Shaping a minibinder against a DUF2017 protein from Ereboglobus

The surface this binder covers is a largely nonpolar stretch of helices, bordered by charged side chains and an exposed strand edge. It belongs to a DUF2017 domain-containing protein from Ereboglobus, and the 68-residue minibinder meets it with a helix, two strands and their loops.

The target sequence is MSRIEITLSLKIVAPLLDLLKATADELKTQLAVQLHPPANGDDAEMDEMWRDSLLSTQNEGVGVLLALFDGNFFETGVVTINAAESMQIIRACTALRLQMRLRQLADIPDETLEQGIGDFDALQPAARRALMAYMFLATLQELIIRHFEP

The starting binder is RLFFALSDDEDEFSSKDLKKLAKEAKKEFEKALKKLKDDDDDDDDIEVFLFEFKFGDVVVYLPVIIRI

Predicted complex (target, then binder):
């Protein structure tokens, strides 16, 4: 089974982890991707069961992502990713990034997120931290994609 | 009483903090790169990346070392 060990800078990443956990808590009751029930959706009980299943899947993946940042990470900066978990982690990163765009990054246009912020110090501290977390999660997704076969 | 303006003035991820982090990260990256050049025996399993986050005129480097 293929796995990789990623050494990250604790000074950059550790301050972001509280936001990742807070965003994960929001996602316990909120789908990051707004989805509609299947087309025969006059059944409110079936719609709720469908939504609960999607939440369970989303939040299982978020749990796998958060588990990467364990005691070993805080001692060494190392996270370990197994190939079997890779797609769950990628999707969890997407869920957290989408939620941050709805919350702390709501006032930043998508084009600016992709091209860069002109005046970083003008952002509120929460937005600065969210932008760093957003970019970190994007980097993690890129590293996983580069090193694991689809 | 003055609030703990220290907590409110703790300017996490300010432009100044990011410039300091960028300098430290660049040193870490250069050290890792030199170590790879000096060690030829098992370097096939190690990759080094330097990711760049641009925030206006401030750049933060995230050095990443991957062991397969």
């Amino acid at each position: 089974m293929s796995r990789i060990e990623i050494t990250l800078s604790l000074k950059i990443v550790a301050p972001l982890l509280d936001l990742l956990k807070a965003t994960a808590d929001e996602l316990k009751t909120q789908l990051a991707v707004q989805l509609h029930p299947p087309a025969n959706g006059d059944d409110a009980e079936m719609d709720e069961m469908w939504r609960d299943s999607l939440l369970s899947t989303q939040n299982e993946g978020v749990g796998v992502l958060l588990a990467l940042f364990d005691g070993n990470f805080f001692e060494t900066g190392v996270v370990t990713i197994n190939a079997a978990e890779s797609m769950q982690i990628i999707r969890a990163c997407t869920a957290l990034r989408l939620q941050m765009r709805l919350r702390q990054l709501a006032d930043i246009p998508d084009e600016t997120l992709e091209q860069g912020i002109g005046d970083f110090d003008a952002l509120q501290p929460a937005a600065r931290r969210a932008l760093m977390a957003y970019m970190f999660l994007a980097t993690l997704q890129e590293l996983i994609i580069r090193h694991f076969e689809p | 009483r003055l609030f703990f303006a220290l907590s409110d003035d703790e300017d996490e991820f300010s432009s100044k903090d990011l410039k300091k982090l960028a300098k430290e990260a660049k040193k870490e990256f250069e050290k890792a790169l030199k170590k790879l050049k000096d060690d030829d025996d098992d370097d096939d399993d190690i990759e080094v990346f330097l990711f760049e986050f641009k925030f206006g005129d401030v750049v933060v480097y995230l050095p990443v070392i991957i062991r397969i």

All structures and effects on binding here are computed predictions, not measurements. Each variant is compared with the template, the best design so far. Swaps are always in the binder, and the target's residues are marked as such.

Is a variant with S15→Q, F53→E and G56→A predicted to outperform the starting template? S15 hydrogen-bonds to target D121, F53 lies against target M132 and M135, and G56 makes a backbone hydrogen bond with target I117. No, it is predicted to underperform, with no reliable placement on the target. Burying a carboxylate among methionines is a plausible cost, though the other swaps may contribute.

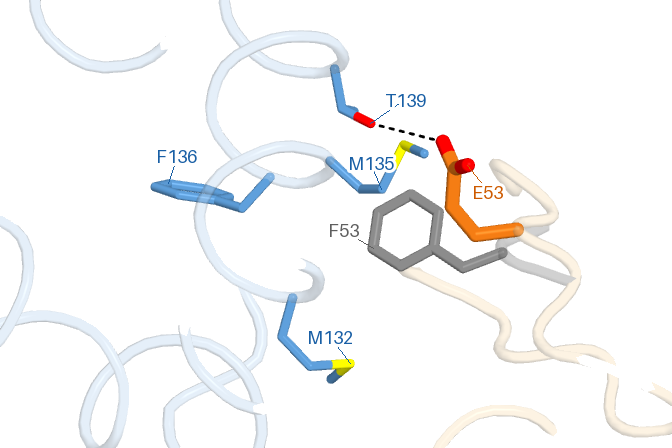
F53→E beside target M132, M135, F136 and T139, with the old side chain gray, the new one orange and target residues blue. Only one of the repeated predictions is pictured each time, with dashes for its possible hydrogen bonds; the description keeps to bonds found in a majority of the models.

If F49→Y and F53→W go in, is the complex more or less stable? F49 rests on target L143, R146 and H147, and F53 on the two methionines. It is predicted to be more stable, and this variant becomes the template. Y49 loses target R146, while W53 keeps both methionines, adds target I12 and F136, and hydrogen-bonds to target T139. The larger ring, with its NH donor, probably suits this site, although neither swap is tested alone.

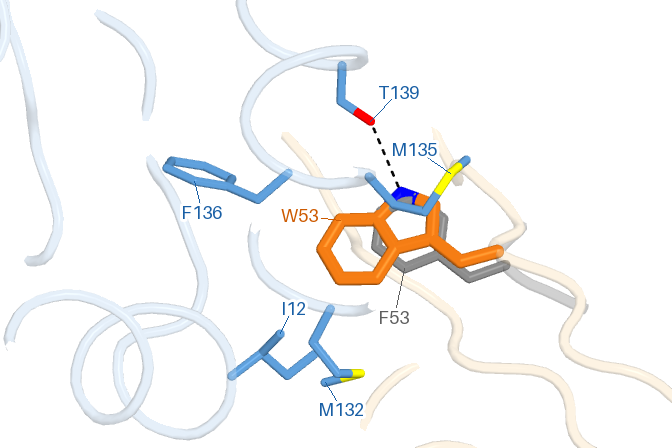
F53→W among target I12, M132, M135, F136 and T139.

Should I prioritize a variant with S14→D, S15→F, V58→F and I66→K? S14 grazes target D121 and R128, S15 bonds to target D121, V58 has no steady partner, and I66 nestles against target I4, I6, L143 and H147. No, predicted binding falls sharply, and the binder finds no dependable pose. A charge in the nonpolar site at 66 and the loss of the serine hydroxyl at 15 are both reasonable suspects.

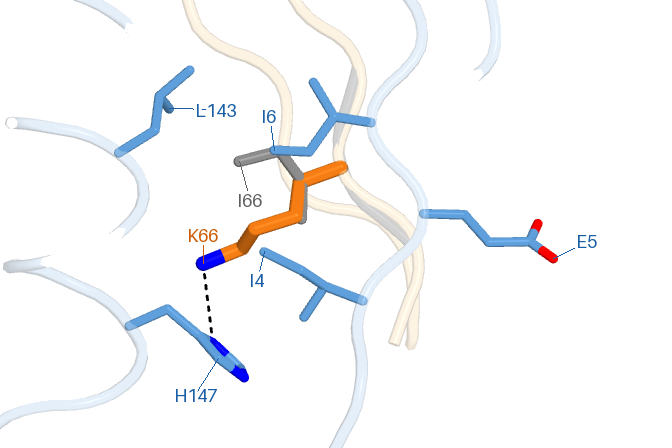
I66→K near target I4, I6, L143 and H147.

Suppose R1→K, S15→N, E24→W and V58→W are introduced. What happens to binding? R1 and V58 lack steady contacts, S15 bonds to target D121, and E24 forms a salt bridge with target K11. Binding is expected to weaken greatly, and the placement is again uncertain. Disturbing two polar anchors while adding two bulky rings may be responsible.

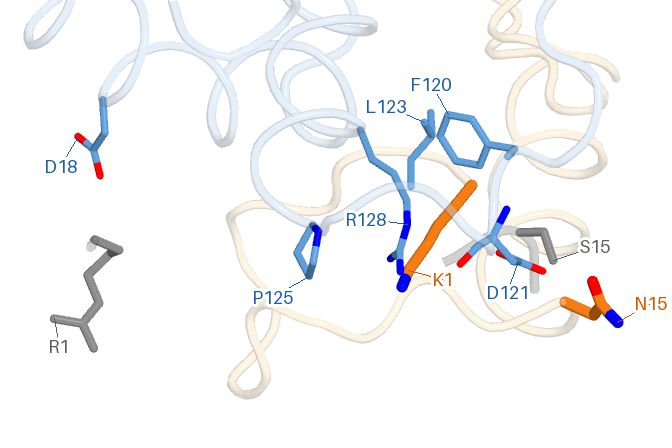
S15→N and R1→K, laid onto the template's pose, with target D18, F120, D121 and R128.

Does the E24→K, L62→Q variant beat the template? E24 pairs with target K11, and L62 touches target I12. No, it is predicted to do worse. K24 only brushes that lysine, while Q62 still meets the isoleucine. Replacing a salt bridge with like charges and putting an amide on a greasy patch could each cost something.

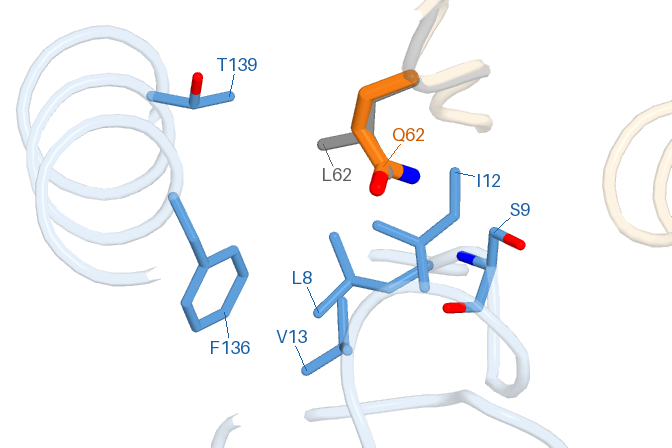
L62→Q beside target L8, S9, I12 and V13.

With F3→Y, K16→E and I65→V, does the complex gain or lose stability? F3 and K16 have no regular partners, and the backbone of I65 pairs with target T7. It gains predicted stability, so all three swaps enter the template. Y3 now touches target A14, E16 stays free, and V65 keeps the strand pairing. Contacts with target H147 and L143 are lost elsewhere, so the contacts do not clearly explain the gain.

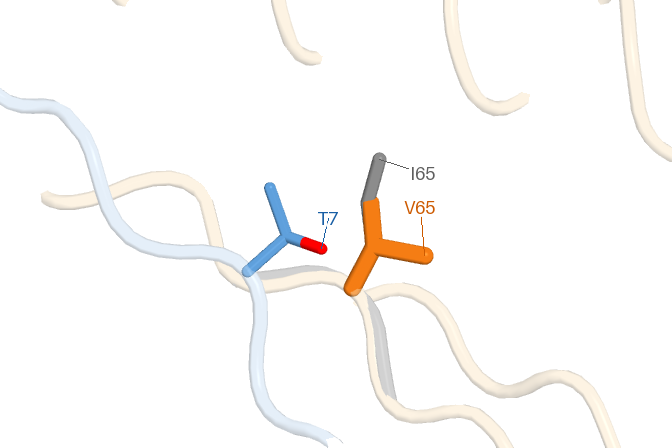
I65→V next to target T7.

Is a variant with D11→G, E12→N and V58→L worth making first? D11 skims target R128, E12 forms a salt bridge with target R129, and V58 now leans on target F120. No, predicted binding falls. G11 just reaches target R129, N12 trades the salt bridge for contact with target P125, and L58 stays on target F120. The lost charge pair or a poorer fit of leucine could be the cause.

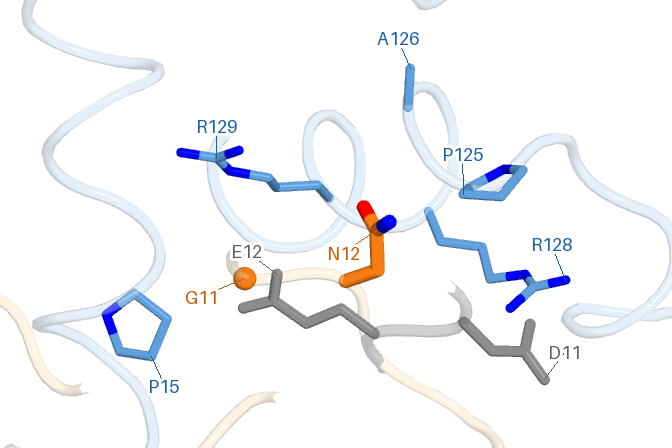
E12→N and D11→G near target P125, R128 and R129.

What would E24→Q, E47→R, Y49→F and V64→I do to binding? E24 pairs with target K11, E47 hydrogen-bonds to target H147, Y49 covers target L143 and R146, and V64 lightly touches target I6, T7, L8 and L143. Predicted binding weakens markedly. Q24 keeps only a neutral bond to target K11, R47 still bonds to target H147, and F49 shifts onto that histidine. I64 presses on target L8 and L143, while binder I66 loses the latter. Removing two acids or crowding the strand may matter, but the contacts leave so large a drop unexplained.

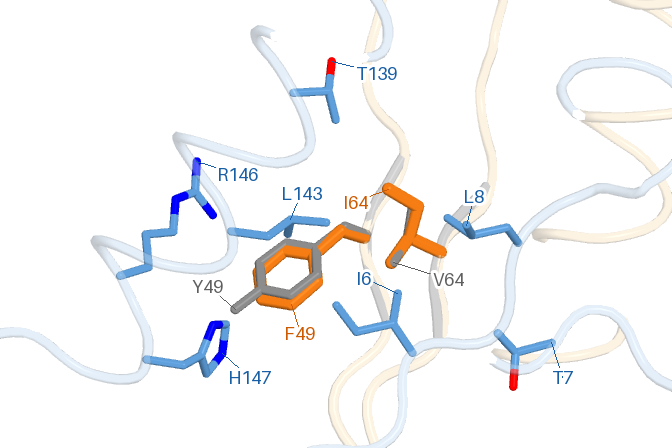
V64→I and Y49→F with target L8, L143, R146 and H147.

Is it correct that V60→I with V65→Y outperforms the template? V60 sits on target M132, and V65 pairs by its backbone with target T7. No, the prediction is far worse. Both interactions survive, and Y65 also lies against the threonine, but binder L21 loses target I12 and binder E47 no longer rests on target H147. The extra bulk may nudge the binder out of its fit.

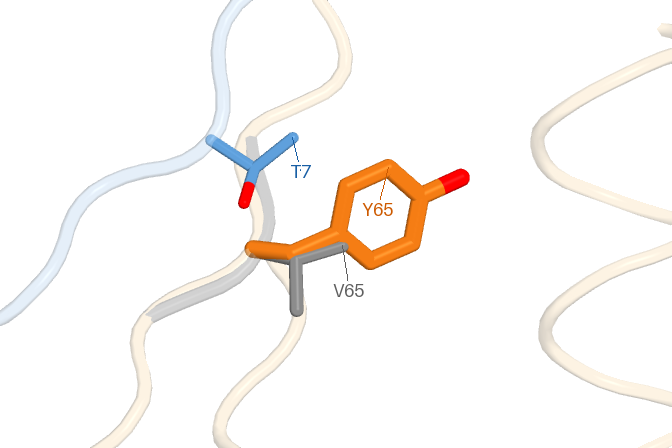
V65→Y next to target T7.

If R1→L, F55→L and L62→N go in, how does the complex fare? R1 has no steady contact, F55 lies among target F120, L131, M132 and M135, and L62 touches target I12. The modelled complex is much less stable. L1 stays free, L55 loses target M135, and N62 remains beside target I12. Binder L21 slips off that isoleucine, and binder G56 loses its bond to target I117. The smaller residue at 55 and the polar one at 62 are both candidate causes.

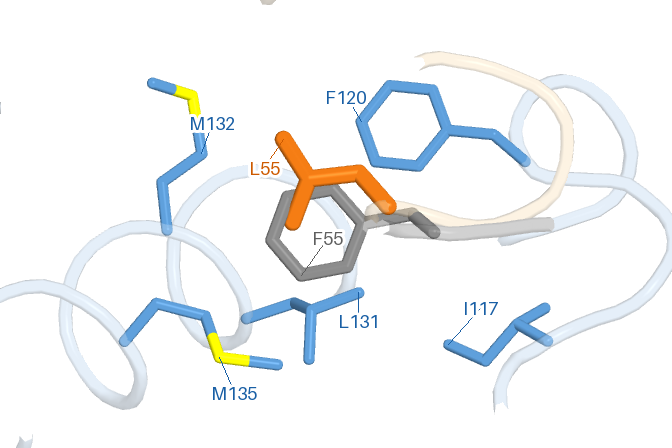
F55→L among target I117, F120, L131, M132 and M135.

Should E10→I, F13→Y and V64→R get priority? E10 grazes target P125, F13 tucks against target P15, L16, R129 and M132, and V64 sits loosely by target I6, T7, L8 and L143. No, predicted binding drops steeply, and no trustworthy pose emerges. An added hydroxyl at 13 or a long charged chain at 64 may be hard to accommodate in these mostly nonpolar surroundings.

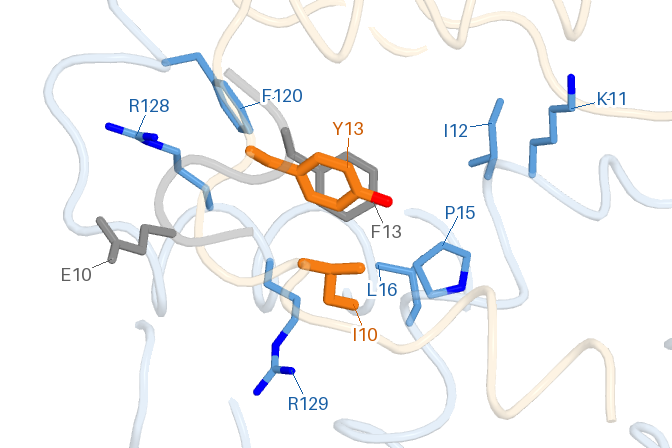
F13→Y and E10→I near target P15, L16, R128 and R129.

Suppose E12→D and F55→L are introduced. How does binding respond? E12 pairs with target R129, and F55 covers target F120, L131, M132 and M135. Little change is predicted, and the template stays. D12 preserves the salt bridge, and L55 again gives up target M135. Leucine thus seems tolerable at 55, which points toward L62→N or R1→L in the earlier drop.

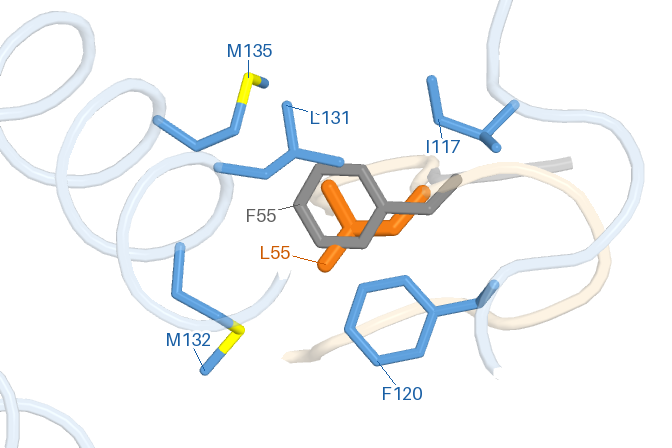
F55→L with target F120, L131, M132 and M135.

Does a variant with D11→E and L21→A outdo the template? D11 barely reaches target R128, and L21 rests on target I12. No, it underperforms in the prediction. E11 makes the same faint contact, while A21 no longer holds the target. Lost nonpolar cover over the isoleucine is the likelier cause.

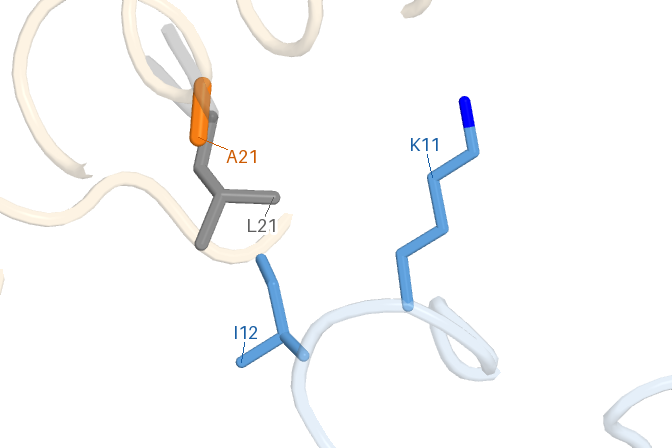
L21→A beside target K11 and I12.

Would W53→I and L62→M make the complex more or less stable? W53 spans target I12, M132, M135 and F136 and bonds to target T139, while L62 touches target I12. It is predicted to be far less stable, with no convincing pose. Isoleucine can supply neither the indole's breadth nor its hydrogen bond, which suggests position 53 as the main cause without isolating it.

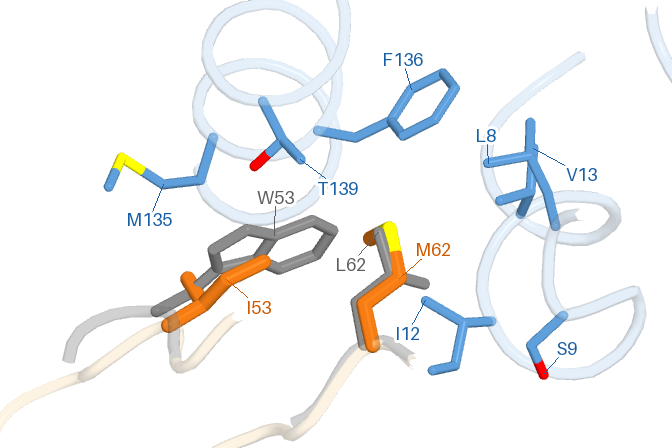
W53→I and L62→M with target L8, I12, M135, F136 and T139.

Should I prioritize D11→G, E12→N and I66→V? D11 skims target R128, E12 pairs with target R129, and I66 contacts target I4, I6, L143 and H147. Yes, predicted binding rises, and this becomes the template. G11 and N12 both hydrogen-bond to target R129, and N12 also meets target P125 and makes a backbone bond to target R128. V66 keeps target I4 and H147, while binder V64 gains target L143 and I68 gains target M1. The same loop swaps fared worse alongside V58→L, so the difference lies in shortening 66, keeping valine at 58, or both.

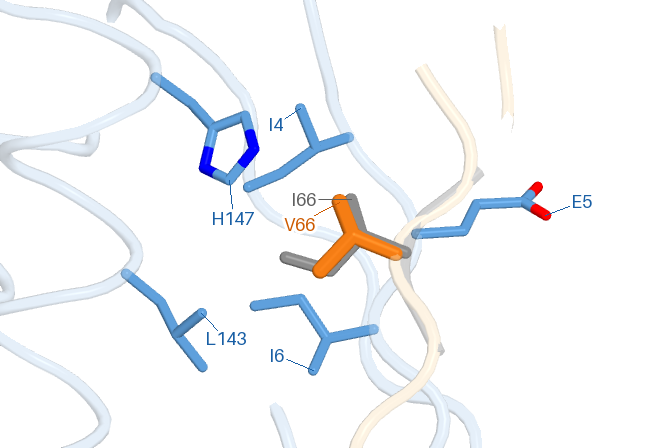
I66→V near target I4, I6, L143 and H147.

What happens if Y3→R, E10→W and G11→Y are introduced? Y3 now lies on target L17 and F74, E10 is free, and the backbone of G11 bonds to target R129. Binding is expected to weaken. R3 has no steady contact, both new rings reach target P15, and Y11 keeps the backbone bond and rests on target R129. These gains apparently fail to offset losing the ring at 3 or the flexible glycine.

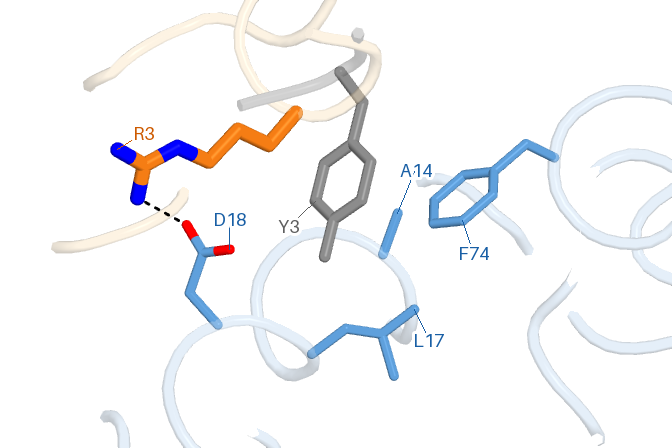
Y3→R with target A14, L17, D18 and F74.

Does a variant with E10→V, S14→T, F29→Y and L62→M outperform the template? E10 and F29 have no steady partners, S14 grazes target D121 and R128, and L62 touches target I12. Yes, it is predicted to bind better and becomes the template. V10 meets target P15, T14 behaves like the serine, and Y29 stays off the target. M62 spreads across target L8, S9, I12 and V13. Its flexible chain plausibly helps while W53 is present, though the credit is shared among the swaps.

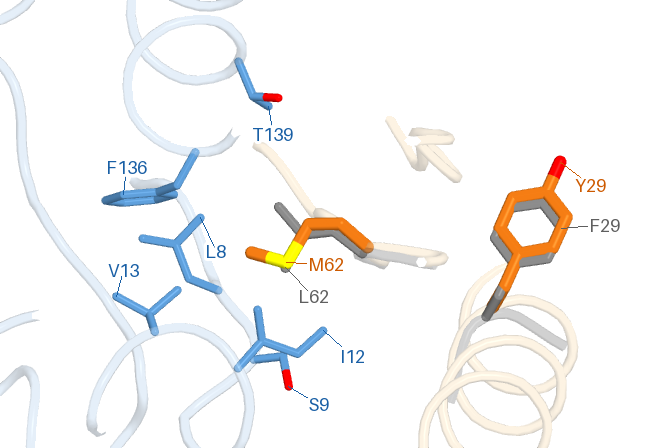
L62→M and F29→Y, with target L8, S9, I12 and V13.

That variant is the overall best, predicted to bind far better than the start and with a confidently modelled interface. Its sequence is RLYFALSDDVGNFTSEDLKKLAKEAKKEYEKALKKLKDDDDDDDDIEVYLFEWKFGDVVVYMPVVVRI

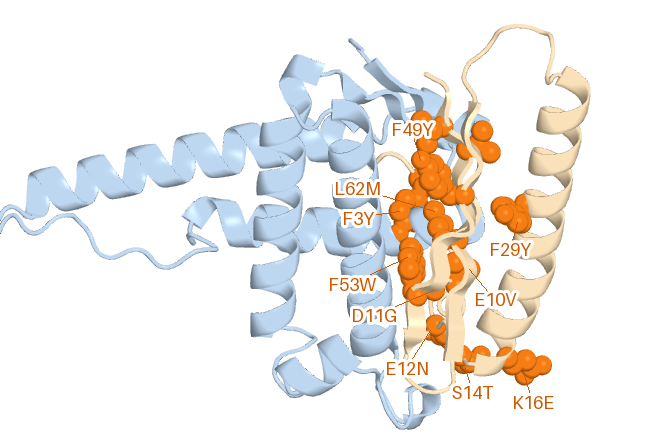
The whole final complex, with the target pale blue, the binder pale orange and side chains that differ from the start as orange spheres.

The predictions favor a broad nonpolar core on this target. Tryptophan at binder position 53 covers target I12, M132, M135 and F136 and bonds to target T139. Around it sit phenylalanines at 13, 51 and 55 (where leucine seems tolerated), leucines at 18 and 21, and methionine at 62. Tyrosines at 3 and 49 cover target F74 and L143, respectively. Compact valines suit 58, 60 and 64 to 66, with the backbones of 65 and 67 pairing with target T7 and E5.

At the rim, the favored design has serine at 15 for target D121, glutamates at 24 and 47 for target K11 and H147, and glycine and asparagine at 11 and 12 against target R129 and R128. Since the swaps come in groups, the cautions are inferences: avoid charges at 53, 64 and 66, amides at 62, smaller side chains at 21 and 53, extra bulk along the second strand, and replacing S15 or E24.